User: The target is a DUF302 domain-containing protein from Litorimonas.

Target sequence: MKYLYTTLCLAALVSACSPSDTAQQTNLAAASTNIMTTNASFDTVETNLRQALQKRNLKLFTVVDHGEGAKSVGMDIGQSKLFIFGNPKSGTPLMMESREMGLELPMKILVFENKQGEIGLRRTDIKALSDEYSLTDQAERIQKIDMTLSAISEEAVSGSQ

Starting minibinder sequence: QAALEGYSPLERRQFAAYRRLKREHPEAFQRVAAFAPGGAAFFDDDIDIDDVDFFKDVFYLALRRGELGDEDREAFAEFARGFQ

A model of the two together, with the target as the first chain:
């Protein structure tokens, strides 16, 4: 299978450690970053992201167009849009434990053009927020949200082929 | 299941794909489910369509990360077709 061969090549490229003890850690590090880059166009990533949200019935509350904001004051940061989305079923329990999480929610994904002209994606780091707000009763919910955000981010940059 | 009343035809097919994998290929199911929070117990009792969709996310994350071997390829292909 070409996918297995490609996977082995990727493991060889990033394997500086013992495969048995670090294979899952290596895969998690490669796949669990909150920041990704891609050769796909901005419009492709935005289209894929909107589809990934819609098929999960996640409400897109608003999109902040930072790129247009910059142009409105005579500056240029390339394309940059902040997608603000969520589901009250997921967010409300976090705010029940800490009302101040309302500053950090809803969840967000930024799609942007970096200084090198590459398209990047950065999303809410819900695990870091859980630590910052001491959300001790939400471990499984935090992990589920993080995995869902990872799935959405990967679909946005890779498409649903 | 009574919860299927009110689901769209697509959602019913997704539920069926999930249940078939769990029933007919329990070892393949377990290998995917092990990546969920708390492991496979996450998918015990009283699941709904949101949980089925989450299982699908876990599956594709594990697949893309090379965490699923070839031994269950046919079972996984059948499962994936339910989510077309």
């Amino acid at each position: 299978m070409k996918y297995l061969y490609t996977t082995l090549c990727l493991a060889a490229l990033v394997s500086a450690c013992s495969p048995s003890d670090t294979a899952q850690q290596t895969n998690l590090a490669a796949a669990s970053t909150n920041i990704m880059t891609t050769n796909a166009s901005f419009d492709t990533v935005e289209t894929n992201l909107r589809q990934a949200l819609q098929k999960r019935n996640l409400k897109l509350f608003t999109v902040v167009d930072h790129g247009e904001g910059a142009k409105s004051v005579g500056m240029d940061i390339g394309q940059s849009k902040l997608f603000i989305f969520g589901n009250p079923k997921s967010g409300t329990p976090l705010m029940m434990e800490s009302r101040e999480m309302g500053l950090e929610l809803p969840m967000k994904i930024l799609v942007f053009e970096n200084k090198q002209g590459e398209i990047g994606l950065r999303r809410t780091d819900i695990k870091a927020l859980s630590d910052e707000y001491s959300l001790t009763d939400q471990a499984e919910r935090i992990q589920k949200i993080d995995m869902t955000l990872s799935a959405i981010s990967e679909e946005a940059v890779s498409g649903s082929q | 299941q009574a919860a299927l009343e009110g689901y769209s035809p697509l959602e019913r097919r997704q539920f069926a794909a999930y249940r078939r994998l769990k029933r007919e290929h329990p070892e393949a199911f377990q290998r995917v489910a092990a990546f969920a929070p708390g492991g496979a117990a996450f998918f015990d009792d009283d699941i709904d369509i949101d949980d089925v969709d989450f299982f699908k996310d876990v599956f594709y994350l594990a697949l893309r990360r090379g965490e699923l071997g070839d031994e269950d390829r046919e079972a996984f292909a059948e499962f994936a077709r339910g989510f077309q």

All structures and effects here come from computer predictions, not measurements. Is L to E at position 61 of the binder predicted to weaken the interaction?

Advisor: Yes, severely. L61, on the binder's third helix, rests against the target's M147, S150 and A151, and the mutant has no reliable placement. A charge is probably costly on this largely nonpolar patch. The starting design remains the parent.

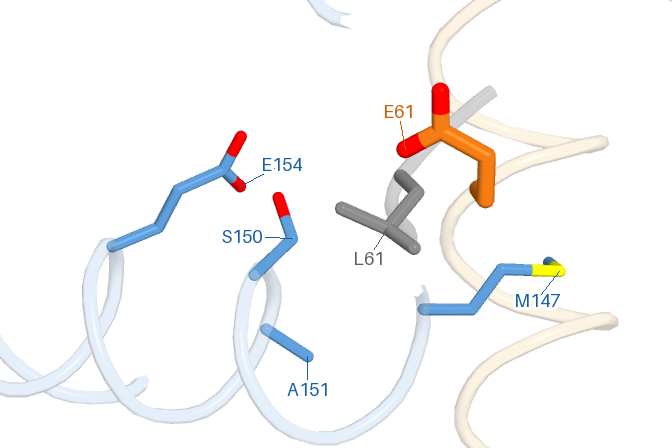
L to E at position 61 beside target M147, S150, A151 and E154, with the old side chain gray, the new one orange and the target blue. In every panel, a dashed line is a polar contact in that particular model; the text goes by what most predictions agree on, which may be fewer bonds.

User: With L to K at position 61 and R to G at position 64, is the mutant expected to bind more tightly?

Advisor: No; predicted binding is far weaker, with no trustworthy complex. Position 61 again becomes charged, while glycine removes R64's hydrogen bonds to the backbone of target E154 and G159 and may loosen the helix. Either could be responsible.

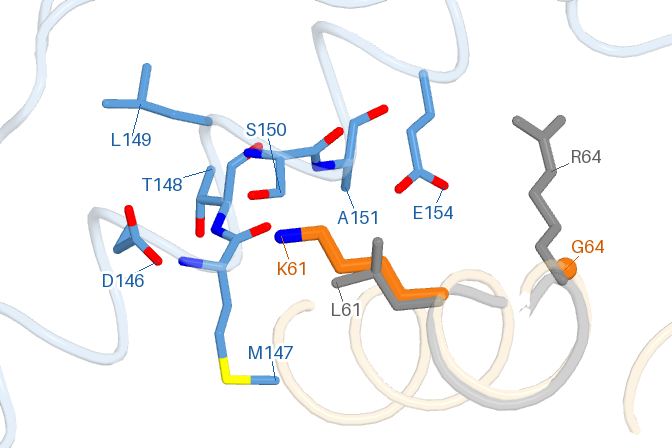
L to K at position 61 and R to G at position 64, near target M147, S150, A151 and E154.

User: Explain whether F to W at position 54 with R to L at position 65 gains or loses predicted affinity.

Advisor: It loses a great deal, and the docking becomes uncertain. Binder F54 lies against target K144 and M147, where tryptophan may be too bulky. Leucine cannot reproduce R65's salt bridge to target E154 or its hydrogen bond to the A31 backbone. The two effects cannot be separated.

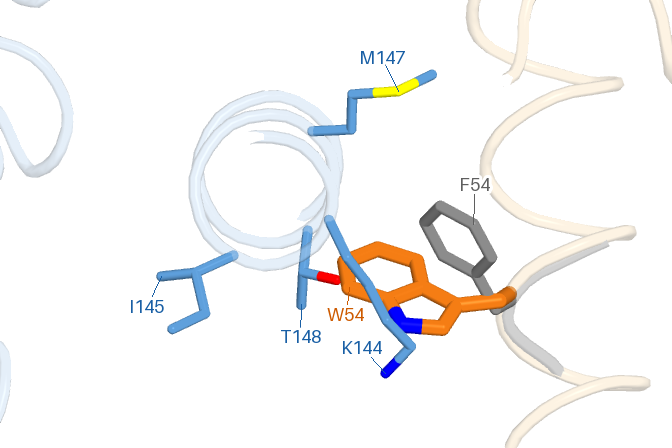
F to W at position 54, with target K144, I145, M147 and T148.

User: Do F to E at position 54 and L to I at position 61 weaken the modelled interaction?

Advisor: Yes, greatly, leaving no dependable binding mode. Both binder residues normally cover target M147. Glutamate gives up the ring's nonpolar surface, and isoleucine branches closer to the backbone than leucine, so both are plausible causes.

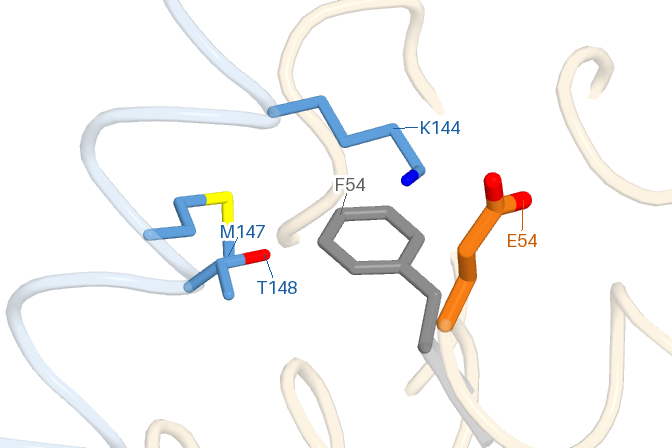
F to E at position 54, with target K144, M147 and T148.

User: Is F to Q at position 42 predicted to bind more tightly than the parent?

Advisor: No; it is predicted to bind much more weakly, without a settled orientation. F42, in a binder loop, leans on target K144. Lysine's long hydrocarbon stem can support an aromatic ring, and polar glutamine is probably a poor substitute.

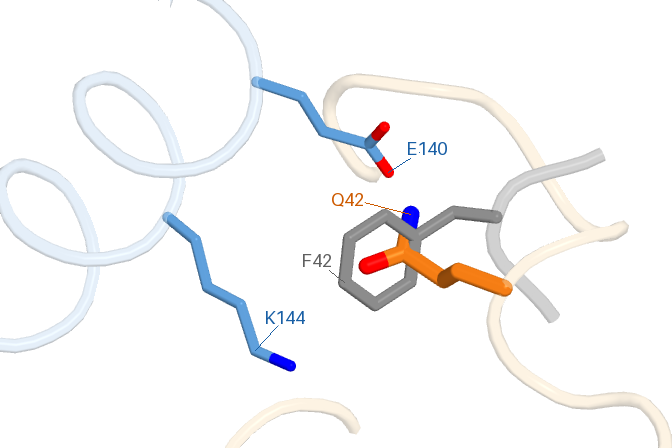
F to Q at position 42, with target E140 and K144.

User: Does E to D at position 67 gain or lose affinity?

Advisor: It loses predicted affinity. E67, in the loop after the binder's third helix, only grazes target N27, and the shorter aspartate has no lasting partner. So faint a contact does not readily explain the loss.

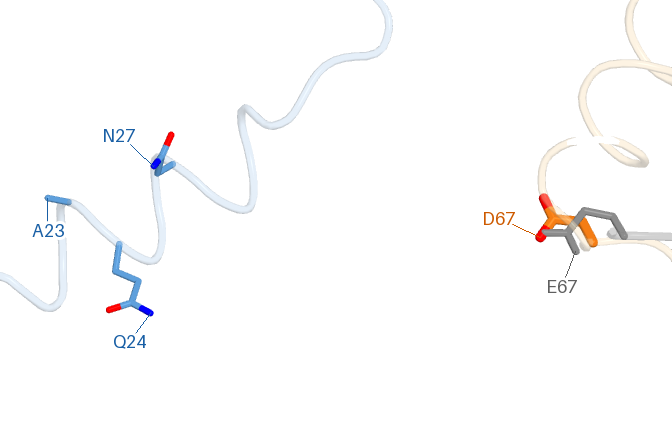
E to D at position 67, with target A23, Q24 and N27.

User: Does D to H at position 53 weaken the interaction?

Advisor: No, the predicted interaction tightens. D53, on the binder's third helix, hardly reaches target R56, whereas histidine settles against it. A ring apparently offers this arginine a more useful surface than the short acid does. This mutant becomes the parent.

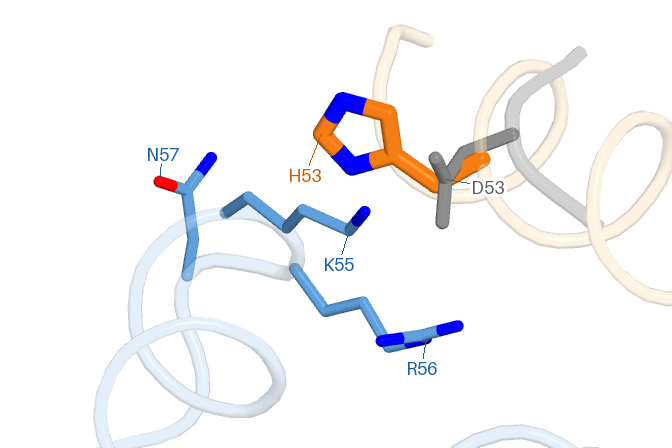
D to H at position 53, with target K55, R56 and N57.

User: Does R to W at position 64 bind more tightly than this new parent?

Advisor: No; computed binding is weaker. In this parent, R64 forms a salt bridge with target E154. Tryptophan lies against target E154 and Q161 instead, and the binder repositions. The ring's contact seems not to replace arginine's polar bonding.

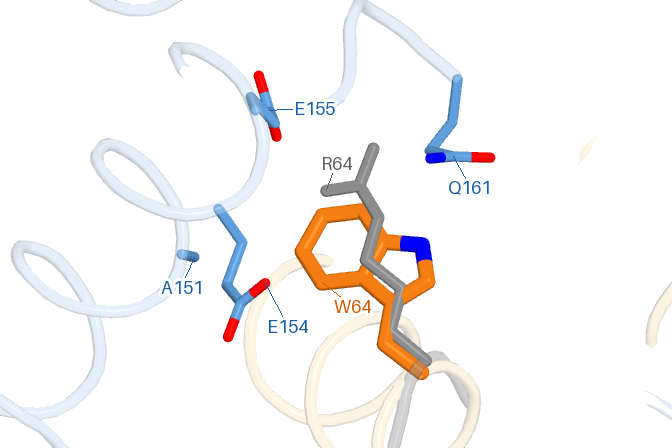
R to W at position 64, with target A151, E154, E155 and Q161.

User: Explain whether F to L at position 15 gains or loses affinity.

Advisor: It loses affinity in the prediction. Neither residue at this first-helix position holds any contact with the target. Elsewhere, binder D51 gains a salt bridge to target K144, but H53 leaves target R56. The effect is presumably indirect, perhaps through the binder's internal packing.

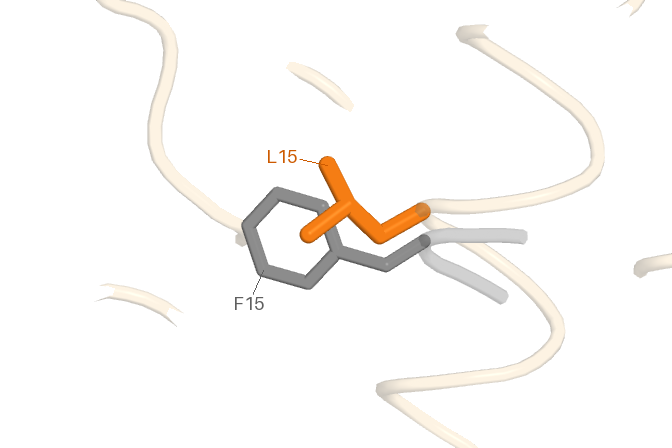
F to L at position 15, with no target residue near enough to draw.

User: Is P to E at position 37 expected to weaken the interaction?

Advisor: Yes, sharply, and no convincing complex emerges. In the starting design, this binder loop proline nestles against target E140, Q143 and K144. Glutamate may make the loop floppier and bring a like charge near target E140.

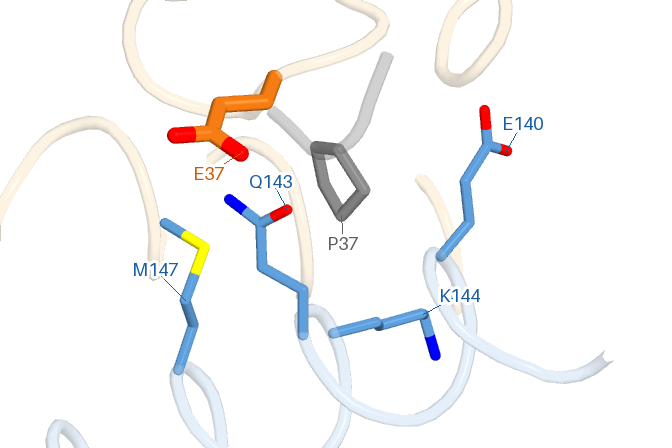
P to E at position 37, with target E140, Q143, K144 and M147.

User: Do F to L at position 35 and Q to D at position 84 give tighter binding?

Advisor: No; predicted binding is far weaker, with the placement unresolved. F35, on the binder's second helix, only brushes target Q143 and M147, and the terminal Q84 has no regular partner. These contacts explain little, though the ring might support the neighboring loop.

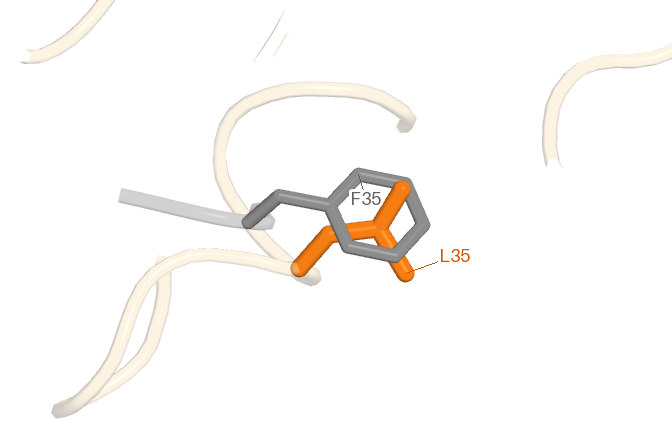
F to L at position 35, with no target residue near enough to draw.

User: Does R to F at position 64 gain or lose affinity?

Advisor: It loses much of its predicted affinity. The salt bridge to target E154 gives way to a contact with target Q161, and the binder moves, bringing its F42 against target E140. As with tryptophan, a ring seems ill suited to this polar site.

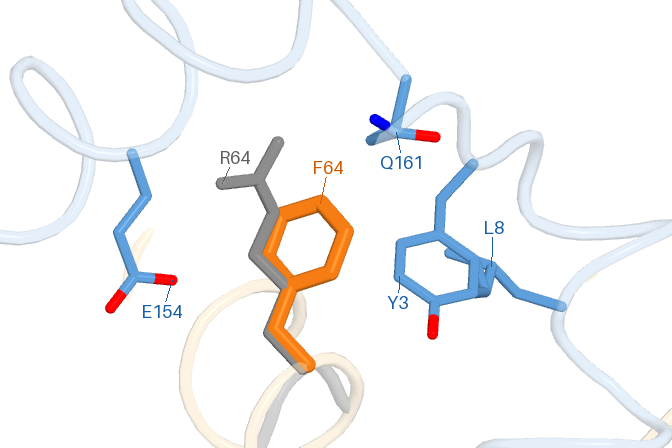
R to F at position 64, with target Y3, L8, E154 and Q161.

User: Do E to A at position 78 and Q to D at position 84 weaken the interaction?

Advisor: No, the predicted interaction is essentially unaffected, and the parent stays. Neither position, in the binder's fourth helix and tail, engages the target before or after. Since D84 is tolerated here, the leucine at 35 is the likelier cause of that earlier loss.

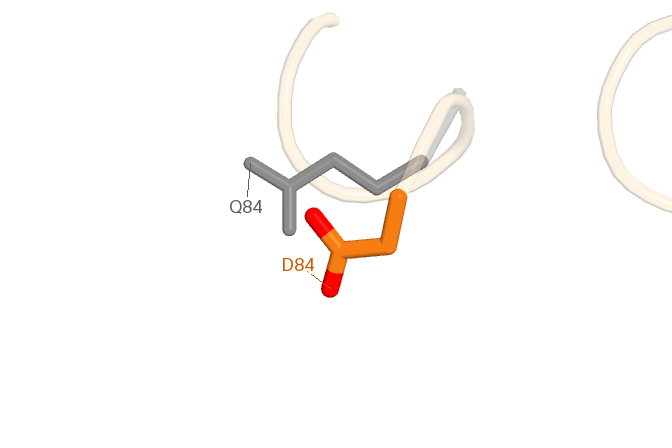
Q to D at position 84, with no target residue near enough to draw.

User: Does F to L at position 54 bind more tightly than the parent?

Advisor: No; modelled binding is much weaker, with no credible docking. Leucine is still hydrophobic, yet apparently cannot replace the ring against target K144 and M147. This single mutation suggests that shape matters here as well as nonpolar character.

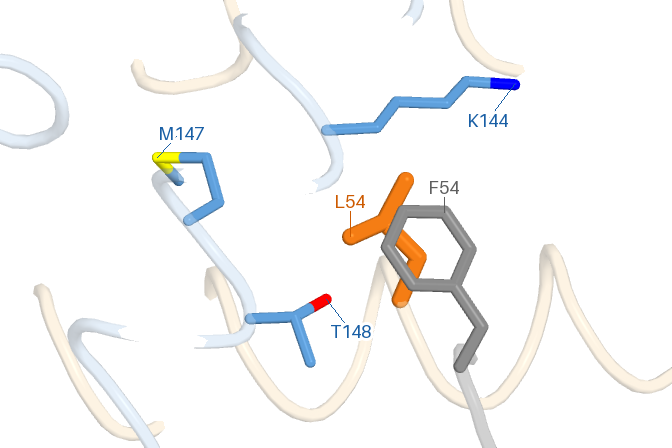
F to L at position 54, with target K144, M147 and T148.

User: Explain whether K to Y at position 56 with Q to D at position 84 gains or loses affinity.

Advisor: It gains substantially in predicted affinity and becomes the parent, carrying both mutations forward. Binder K56 forms a salt bridge with target E155 but sits near the positive K55 and R56. Tyrosine lies against both of those and hydrogen bonds to K55, while binder D84 only skims target Q161.

The binder also resettles. Its Q14 and H53 hydrogen bond to the backbone of target K55 and R56, respectively, and its D57 bonds to target T148 and escapes the like charge of E155. Binder R64 gives up its salt bridge to target E154. Replacing repulsion with a ring probably drives the gain, although tyrosine is not tested alone.

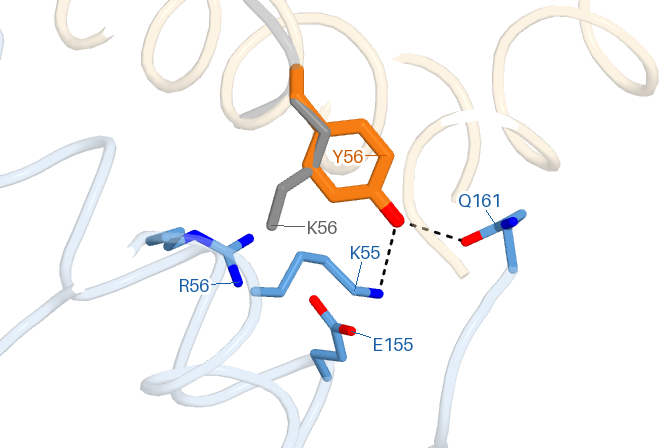
K to Y at position 56, with target K55, R56, E155 and Q161.

User: Do Y to L at position 56 and E to R at position 67 weaken the interaction?

Advisor: Yes, the computed interaction weakens. Leucine still touches target K55 but loses the hydrogen bond and the contact with R56. Position 67 trades a faint touch on target L28 for contact with Q24, including a backbone hydrogen bond. Binder Y60 also loses its hold on target A151, E154 and G159. This fits a useful role for Y56, without isolating it.

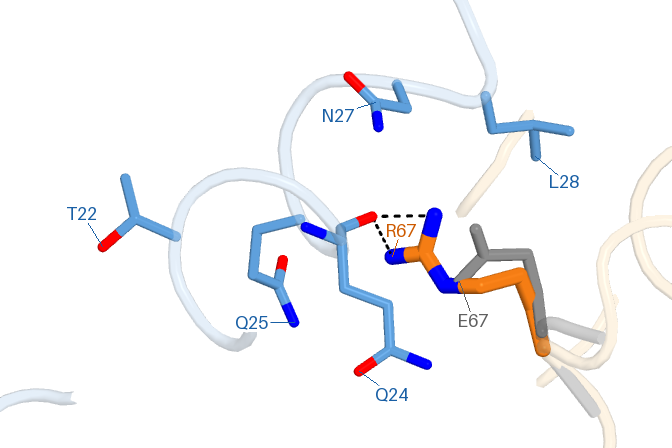
E to R at position 67, with target T22, Q24, Q25, N27 and L28.

User: Do L to F at position 10 and R to K at position 81 give tighter binding?

Advisor: No, predicted binding is essentially unchanged, so neither is kept. On the binder's first helix, L10 just reaches target Q54 and K55, and phenylalanine sits more fully against K55. Position 81 stays out of contact. An added contact need not bring a gain.

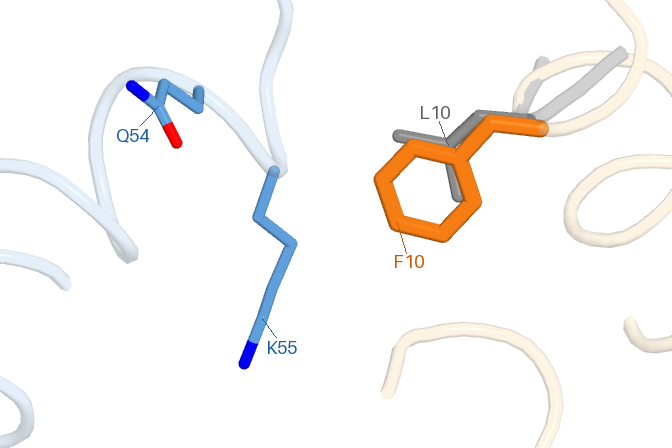
L to F at position 10, with target Q54 and K55.

User: Does D to Y at position 50 gain or lose affinity?

Advisor: Neither; predicted affinity is conserved, and the parent stays. Binder D50 forms a salt bridge with target K89, and tyrosine rests against that lysine instead. The two kinds of contact appear roughly interchangeable here.

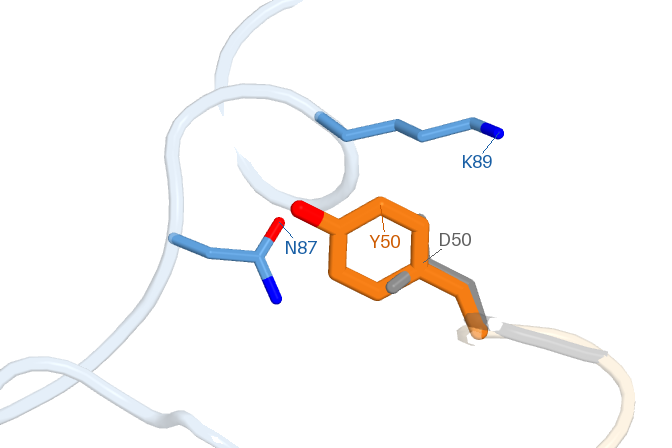
D to Y at position 50, with target N87 and K89.

User: Which design is best overall?

Advisor: It combines D to H at position 53, K to Y at position 56 and Q to D at position 84. It is predicted to bind far better than the start, with a confidently modelled interface.

Final sequence: QAALEGYSPLERRQFAAYRRLKREHPEAFQRVAAFAPGGAAFFDDDIDIDDVHFFYDVFYLALRRGELGDEDREAFAEFARGFD

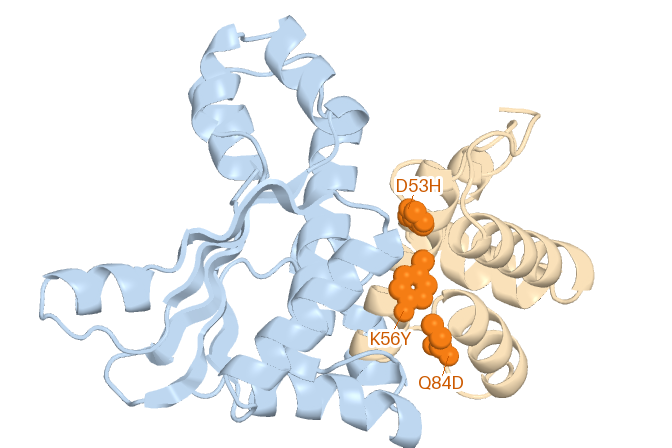
The final complex, with the target pale blue, the binder pale orange and the side chains that differ from the start as orange spheres.

User: What does this target want from a binder?

Advisor: The predictions favor close nonpolar packing along the target helix spanning E140 to A151. Binder F54 and L61 cover it around M147, helped by P37 and F42 from the loop. Keep these side chains, since charge at 37 or 61, glutamine at 42 and even leucine at 54 each bring large predicted losses.

Beside target K55 and R56, the predictions favor rings that can also hydrogen bond, H53 and Y56, and probably disfavor a positive charge at 56. Binder D57 pairs with target R56 and T148, and Y60 spans target A151 to Q161, though neither is varied.

Near target E154, arginine is favored over aromatic rings at binder position 64, where it finally bonds to target S158, while R65 supplies the salt bridge to E154. Positions 10, 50, 78, 81 and 84 appear tolerant of the changes tried. Avoid assuming that residues with little target contact are free to change, because shortening F15 or E67, and probably F35, also costs predicted affinity.